Antibody edits against a DUF4333 domain-containing protein

The target is a DUF4333 domain-containing protein from Actinomycetes: MSADSLEDQLADALEKDVGQRPDKVECSGDLEGEVGAEQRCSLTAGPDELGVDVTVTEVDGTDVDFDYVVDQMP

The starting antibody Fv follows (H: and L: mark its sequentially numbered heavy and light chains, and unprefixed residues are the target's): VH: QVQLQESGGGLVQPRGSLKLSCAASGFTFSSYWANWVRQAPGKGLEWVARIEKKLNGYATYYADSVRDRFTISRDDSQSMLYLQMNNLKTEDTGIYYCVRFNFKEAKVYWGQGTTLTVSS VL: DIQLTQSPSSLAVSAGEKVTMNCKSSQNLKLILLGKNVLAWYRQKPGQSPKLLIYWASTRASGVPDRFTGSGSGTDFTLTISSVQAEDLAVYYCKQYRNLDTFGGGTKLEIK

All structures and outcomes here are computed predictions, with no experiment to confirm them.

1. What's the verdict on leucine in place of H:Lys53? Unfavourable, with weaker binding predicted. In CDR-H2, the lysine forms a salt bridge with Asp53 on a target strand, whereas uncharged leucine finds no lasting contact. H:Leu55 also loses Glu38, Gln39 and Asp53. H:Lys104 picks up salt bridges to Glu38 and Asp53, apparently too little to compensate. The starting design remains the template, the best so far.

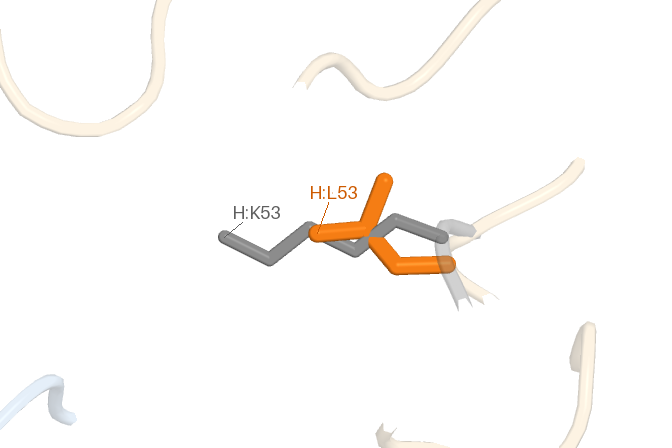
Leucine in place of H:Lys53, with the old binder overlaid on the new pose and no target residue near enough to draw; close-ups show old side chains gray, new ones orange and target residues blue. Dashes in these pictures mark polar contacts in a single prediction; only those that persist from model to model count as bonds in the text.

2. Could glutamine in place of H:Tyr32, with phenylalanine in place of L:Leu33, boost affinity? Yes, binding is predicted to improve, and this variant becomes the template. In CDR-L1, L:Phe33 keeps the leucine's contacts with Gln20, Pro22 and Leu43, reaches Leu14, Val18 and Ala45, and adds a backbone hydrogen bond to Gln20. The ring plausibly fills this hydrophobic patch better. Neither residue at H:32 has a stable contact, though the edits are not tested apart.

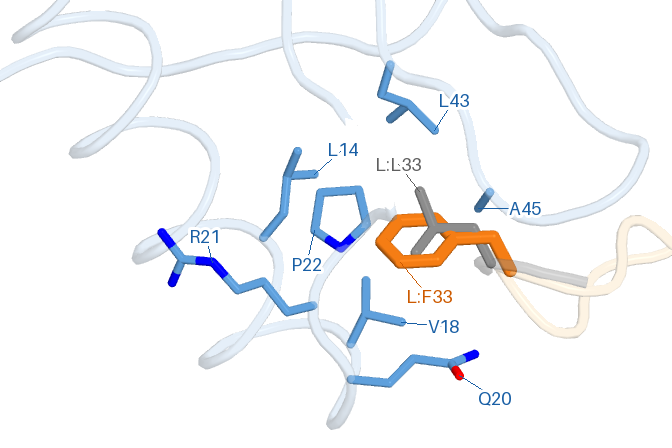
Phenylalanine in place of L:Leu33, with Leu14, Val18, Gln20, Pro22, Leu43 and Ala45.

3. Might a variant with arginine in place of H:Lys53, glutamate in place of H:Leu55 and isoleucine in place of L:Tyr97 bind more poorly? No; predicted binding is similar, and the template stays. H:Arg53 trades the Asp53 salt bridge for one with Asp71 but sits near the like-charged Arg40. H:Glu55 pairs with Arg40 while giving up Glu38, Gln39 and Asp53. L:Ile97 still rests against Met73 and Pro74. Gains and losses may cancel.

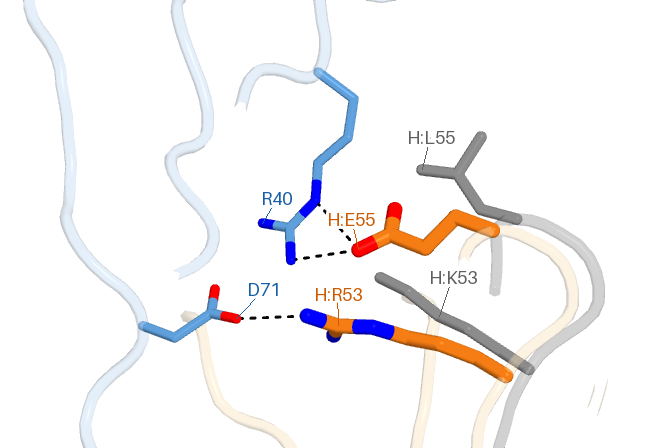
Glutamate in place of H:Leu55 and arginine in place of H:Lys53, with Arg40 and Asp71, the old binder overlaid on the new pose.

4. How does tyrosine in place of H:Trp33, with leucine in place of H:Asn35, fare? Unfavourably: modelled binding weakens, so both are dropped. Both positions still touch Met73, but H:Tyr33 in CDR-H1 hydrogen-bonds to Asp71 where tryptophan lay against it. The smaller ring may cover this target loop less well, or leucine may suit a formerly polar site poorly.

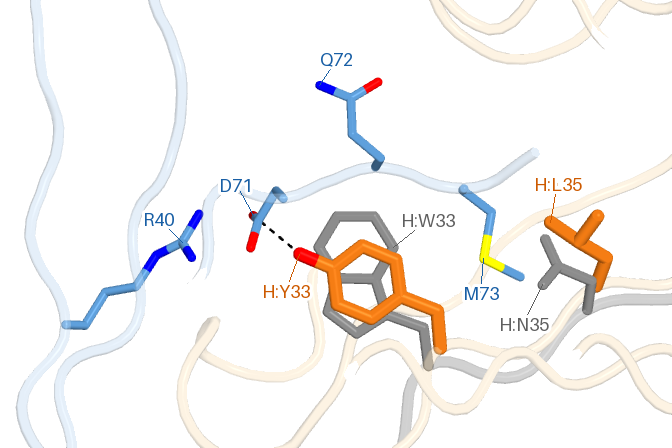
Tyrosine in place of H:Trp33 and leucine in place of H:Asn35, with Arg40, Asp71, Gln72 and Met73.

5. Could arginine in place of H:Lys104 strengthen binding? No, predicted binding stays level, and lysine is kept. This CDR-H3 lysine has no persistent contact in the template, and arginine, carrying the same charge, only grazes Thr55.

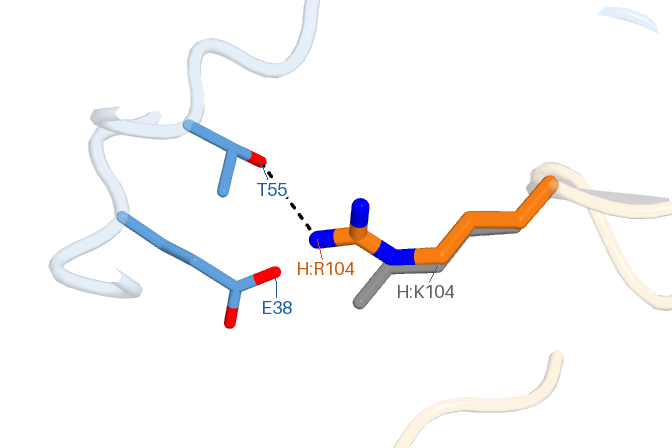
Arginine in place of H:Lys104, with Glu38 and Thr55.

6. Might phenylalanine in place of H:Trp33, tryptophan in place of L:Phe33 and tryptophan in place of L:Arg98 weaken binding? Yes, much poorer binding is expected, and none is kept. L:Trp33 still covers the hydrophobic patch and adds hydrogen bonds. However, H:Phe33 loses Asp71, and L:Trp98 in CDR-L3 merely brushes Asp48, with which arginine formed a salt bridge. These losses are plausible causes, though their shares are unknown.

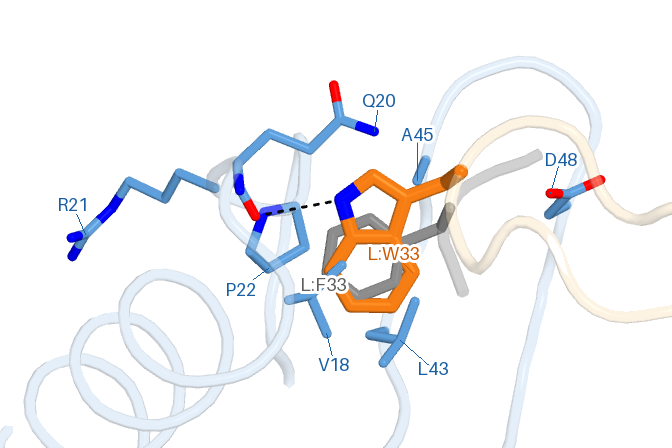
Tryptophan in place of L:Phe33, with Val18, Gln20, Pro22, Leu43, Ala45 and Asp48.

7. What's the verdict on leucine in place of H:Lys53 in the current template? Strongly unfavourable, with far weaker binding predicted, so lysine stays. The Asp53 salt bridge disappears, and H:Leu55 again loses Glu38, Gln39 and Asp53, despite a new pairing of H:Glu52 with Arg40. The lysine may help hold its loop against the target strands.

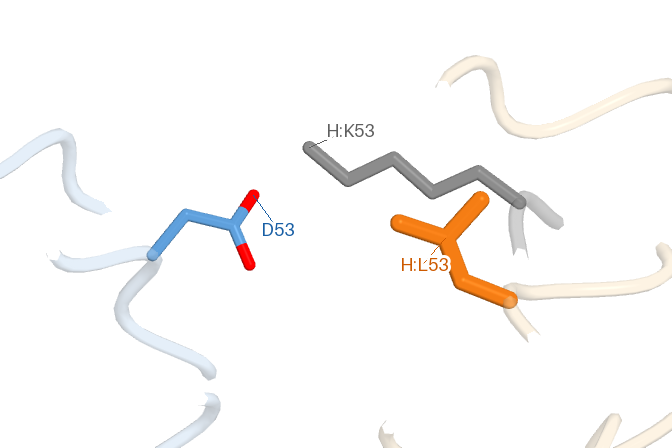
Leucine in place of H:Lys53, with Asp53.

8. Could alanine in place of H:Asn35 boost affinity? No, computed binding holds steady, and the template is unchanged. Alanine still touches Met73, and H:Arg50 and H:Val99 now meet that methionine too. The asparagine's amide appears dispensable.

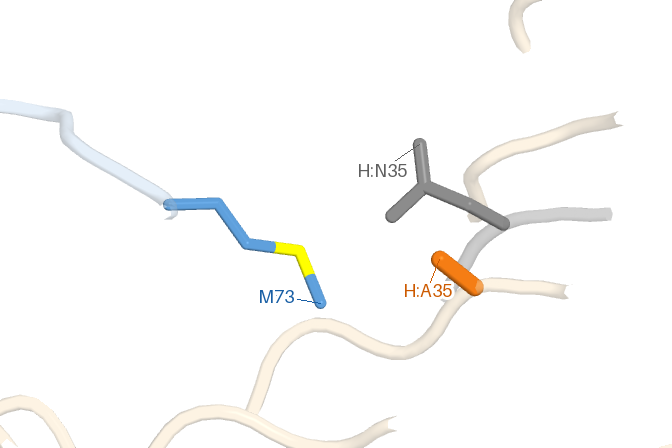
Alanine in place of H:Asn35, with Met73.

9. Might methionine in place of H:Leu55, aspartate in place of L:Ile32 and methionine in place of L:Lys95 give poorer binding? Yes, far poorer in the prediction, so all are discarded. H:Met55 keeps the leucine's contacts except Gln39. L:Asp32 retains Pro47 but brings a negative charge close to Asp48. L:Met95 cannot make the lysine's hydrogen bonds to the backbone of Met73 and Pro74, and loses its hold on the target. Repulsion and lost anchoring could both contribute.

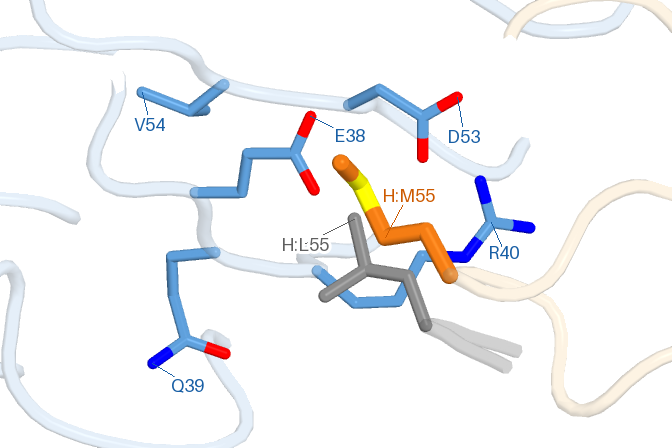
Methionine in place of H:Leu55, with Glu38, Gln39, Arg40 and Asp53.

10. What comes of glutamate in place of H:Asn56, tyrosine in place of H:Phe101 and isoleucine in place of L:Leu31? Predicted binding is essentially unchanged, and the template stands. H:Glu56 turns a contact with Arg40 into a salt bridge but lies near Asp53 and Asp71, which may offset the attraction. H:Tyr101 adds a hydrogen bond to Gln72, and L:Ile31 meets Leu50 as leucine did.

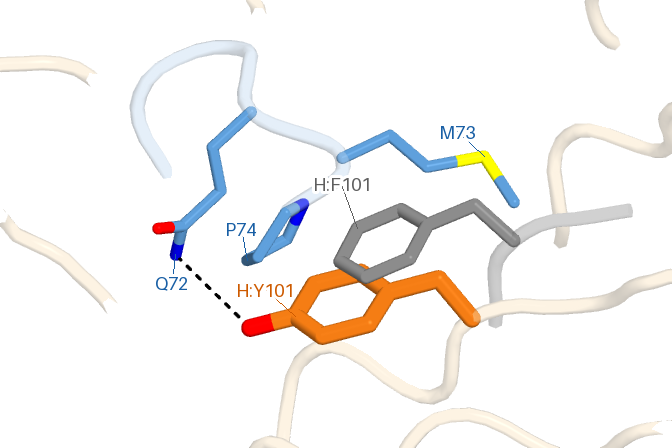
Tyrosine in place of H:Phe101, with Gln72, Met73 and Pro74.

11. Could isoleucine in place of L:Leu31, on its own, boost affinity? Yes, stronger binding is predicted, and the edit joins the template. This CDR-L1 residue keeps Leu50 and now also touches Asp48, while L:Ile32 loses Pro47 and L:Phe33 loses its hydrogen bond to Gln20. The branched side chain may fit better, but these mixed changes do not clearly explain the gain.

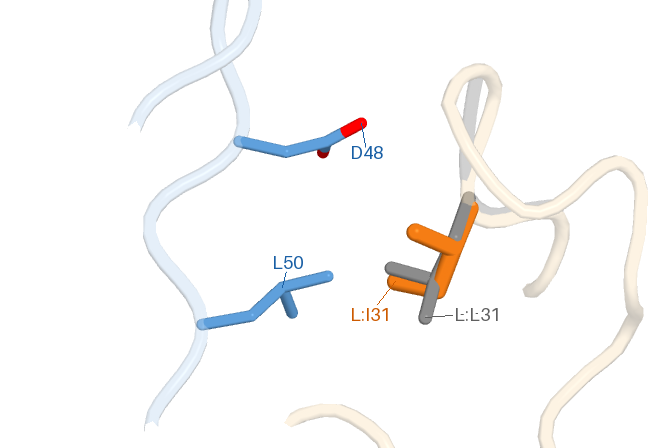
Isoleucine in place of L:Leu31, with Asp48 and Leu50.

12. Might tyrosine in place of H:Phe29, with arginine in place of H:Lys104, weaken binding? No; it should be similar, and neither is kept. Neither ring at H:29 in CDR-H1 engages the target, and H:Arg104 again only skims Thr55.

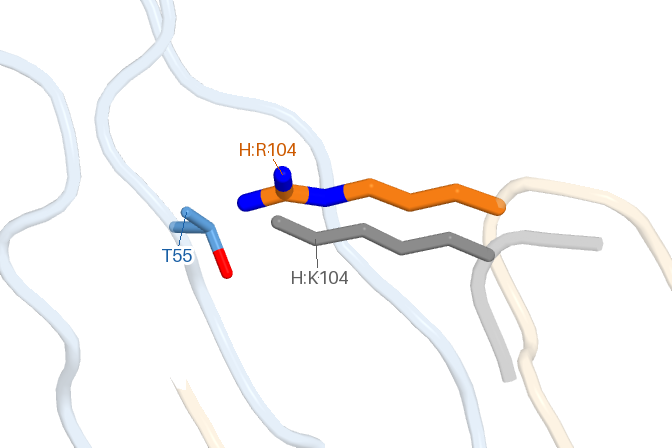
Arginine in place of H:Lys104, with Thr55.

13. What's the verdict on leucine in place of H:Lys53 now that L:Ile31 is present? Very unfavourable: modelled binding falls sharply, and lysine remains. Leucine makes only glancing contact with Arg40, the Asp53 salt bridge is gone, and H:Leu55 loses Asp53 too. Repeated losses across templates suggest that positive charge matters here.

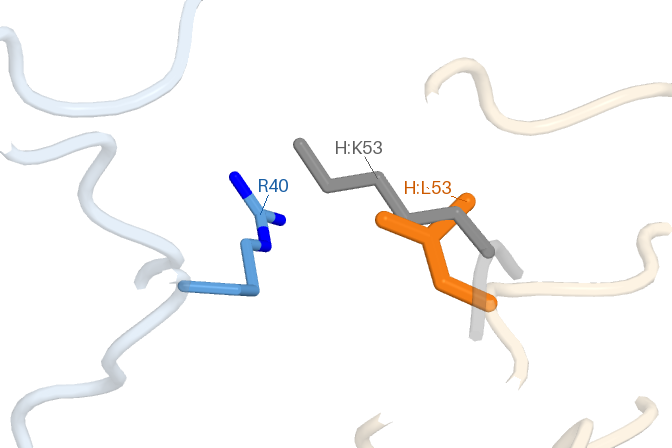
Leucine in place of H:Lys53, with Arg40, the old binder overlaid on the new pose.

14. Could tyrosine in place of L:Leu34, with phenylalanine in place of L:Tyr97, improve binding? No, the prediction is weaker binding, and both are dropped. In CDR-L1, leucine touches Leu50 and Val70, whereas tyrosine keeps only Val70. In CDR-L3, L:Phe97 holds Met73 but exchanges Pro74 for Asp71 and Gln72. Either lost hydrophobic contact could be responsible.

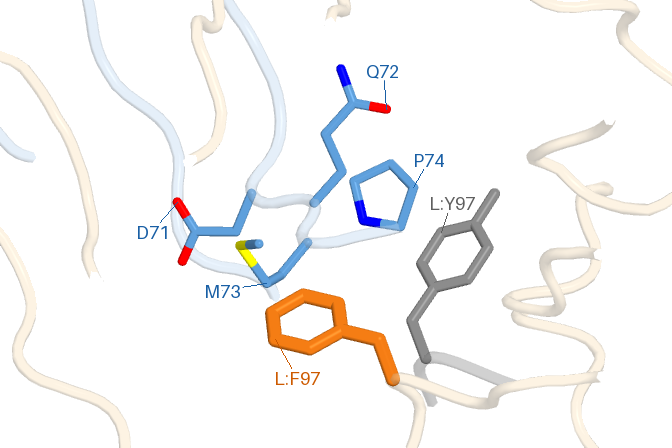
Phenylalanine in place of L:Tyr97, with Asp71, Gln72, Met73 and Pro74.

15. Might tyrosine in place of H:Phe101, alone, be expected to bind more poorly? No; computed binding is much the same, and the template stays. Both rings lie against Gln72, Met73 and Pro74 from CDR-H3, and the added hydroxyl makes no hydrogen bond to the target in this model.

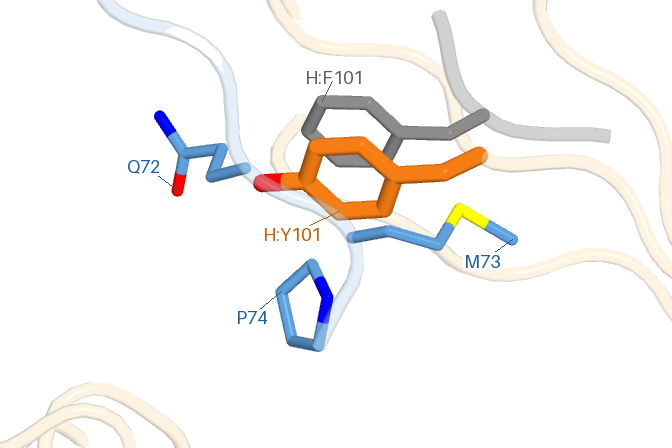
Tyrosine in place of H:Phe101, with Gln72, Met73 and Pro74.

16. How does valine in place of L:Leu34, with leucine in place of L:Asp101, fare? Far weaker binding is predicted, so neither is kept. The shorter valine loses Val70 and scarcely reaches Leu50. L:Leu101 in CDR-L3 sits more firmly against Met73 than aspartate did. Lost packing at L:34 is a plausible cause, but removing the aspartate's charge could also matter.

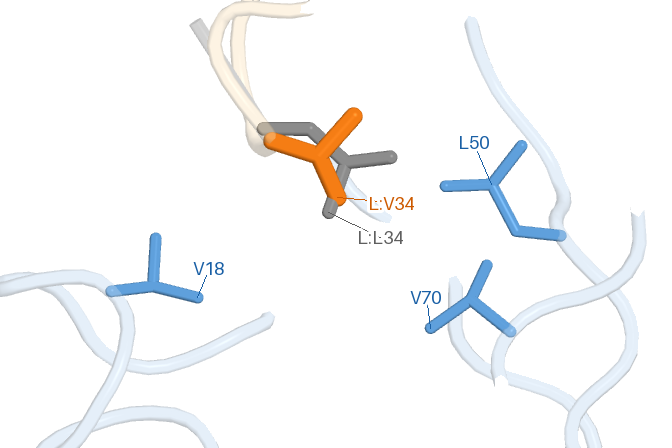
Valine in place of L:Leu34, with Val18, Leu50 and Val70.

17. Could lysine in place of H:Phe103 boost affinity? No, predicted binding stays level, and the template is retained. This CDR-H3 lysine keeps the ring's contact with Val69 and adds salt bridges to Asp53 and Asp71. The cost of stripping water from these charges may cancel their attraction.

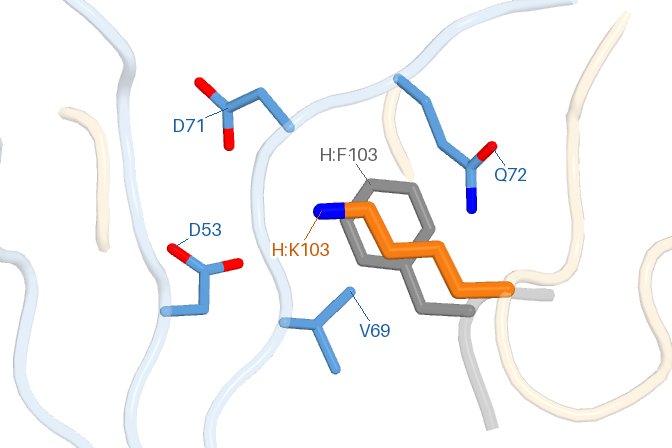
Lysine in place of H:Phe103, with Asp53, Val69, Asp71 and Gln72.

18. Might tyrosine in place of H:Phe101, lysine in place of H:Phe103 and proline in place of L:Val38 give poorer binding? No; this variant should bind better, and it becomes the template. H:Tyr101 keeps its packing and hydrogen-bonds to Gln72. H:Lys103 bridges Asp53 and Asp71, although close to Arg40, and H:Lys104 settles against Thr55. Neither residue at L:38 has a lasting target contact. Both heavy-chain edits are neutral alone, so the gain may come from their combination or from proline shaping CDR-L1.

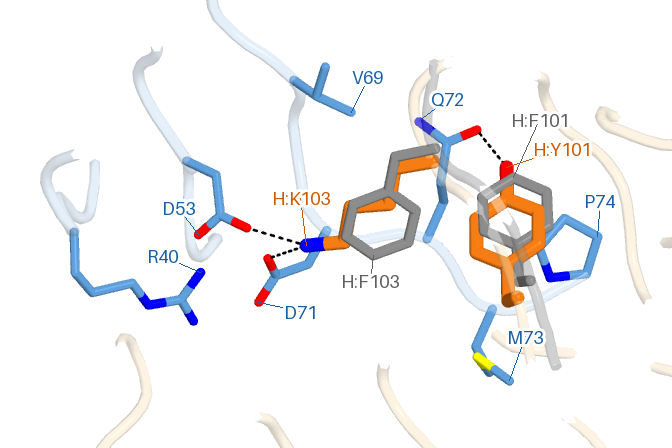
Lysine in place of H:Phe103 and tyrosine in place of H:Phe101, with Arg40, Asp53, Val69, Asp71, Gln72, Met73 and Pro74.

The best design overall carries H:Gln32, H:Tyr101, H:Lys103, L:Ile31, L:Phe33 and L:Pro38, and is predicted to bind far better than the start, with a confidently modelled interface: VH: QVQLQESGGGLVQPRGSLKLSCAASGFTFSSQWANWVRQAPGKGLEWVARIEKKLNGYATYYADSVRDRFTISRDDSQSMLYLQMNNLKTEDTGIYYCVRYNKKEAKVYWGQGTTLTVSS VL: DIQLTQSPSSLAVSAGEKVTMNCKSSQNLKIIFLGKNPLAWYRQKPGQSPKLLIYWASTRASGVPDRFTGSGSGTDFTLTISSVQAEDLAVYYCKQYRNLDTFGGGTKLEIK

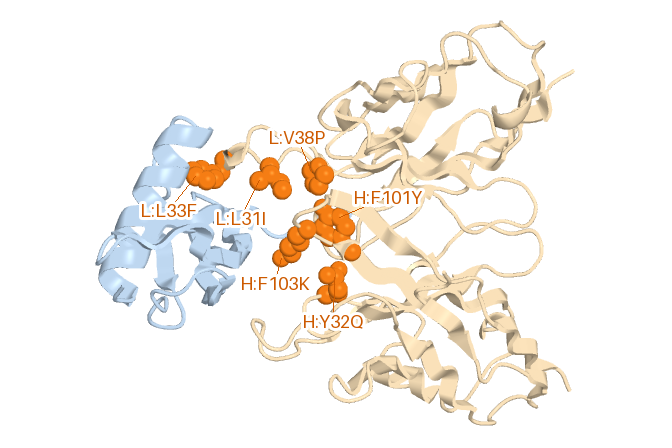
The whole final complex, target pale blue and binder pale orange, with side chains that differ from the start as orange spheres.

The predictions favour a binder that surrounds the target's Asp71 to Pro74 segment with aromatic rings (H:Trp33, H:Tyr101, L:Trp56 and L:Tyr97), with hydrogen bonds to its backbone from L:Lys95 and L:Tyr42. They also favour hydrophobic side chains in CDR-L1: phenylalanine at L:33 for the patch around Leu14, Val18 and Leu43, isoleucine at L:31 for Leu50, and leucine at L:34 to span Leu50 and Val70. The acidic residues suit positive partners, above all H:Lys53 for Asp53, along with L:Arg98 for Asp48 and, in combination, H:Lys103 for Asp53 and Asp71.

The clearest edit to avoid is leucine at H:53. On evidence from combined edits only, the predictions also disfavour a smaller ring at H:33, valine or tyrosine at L:34, an acid beside Asp48, and removing the charge at L:95 or L:98. Extra salt bridges alone do not assure a predicted gain.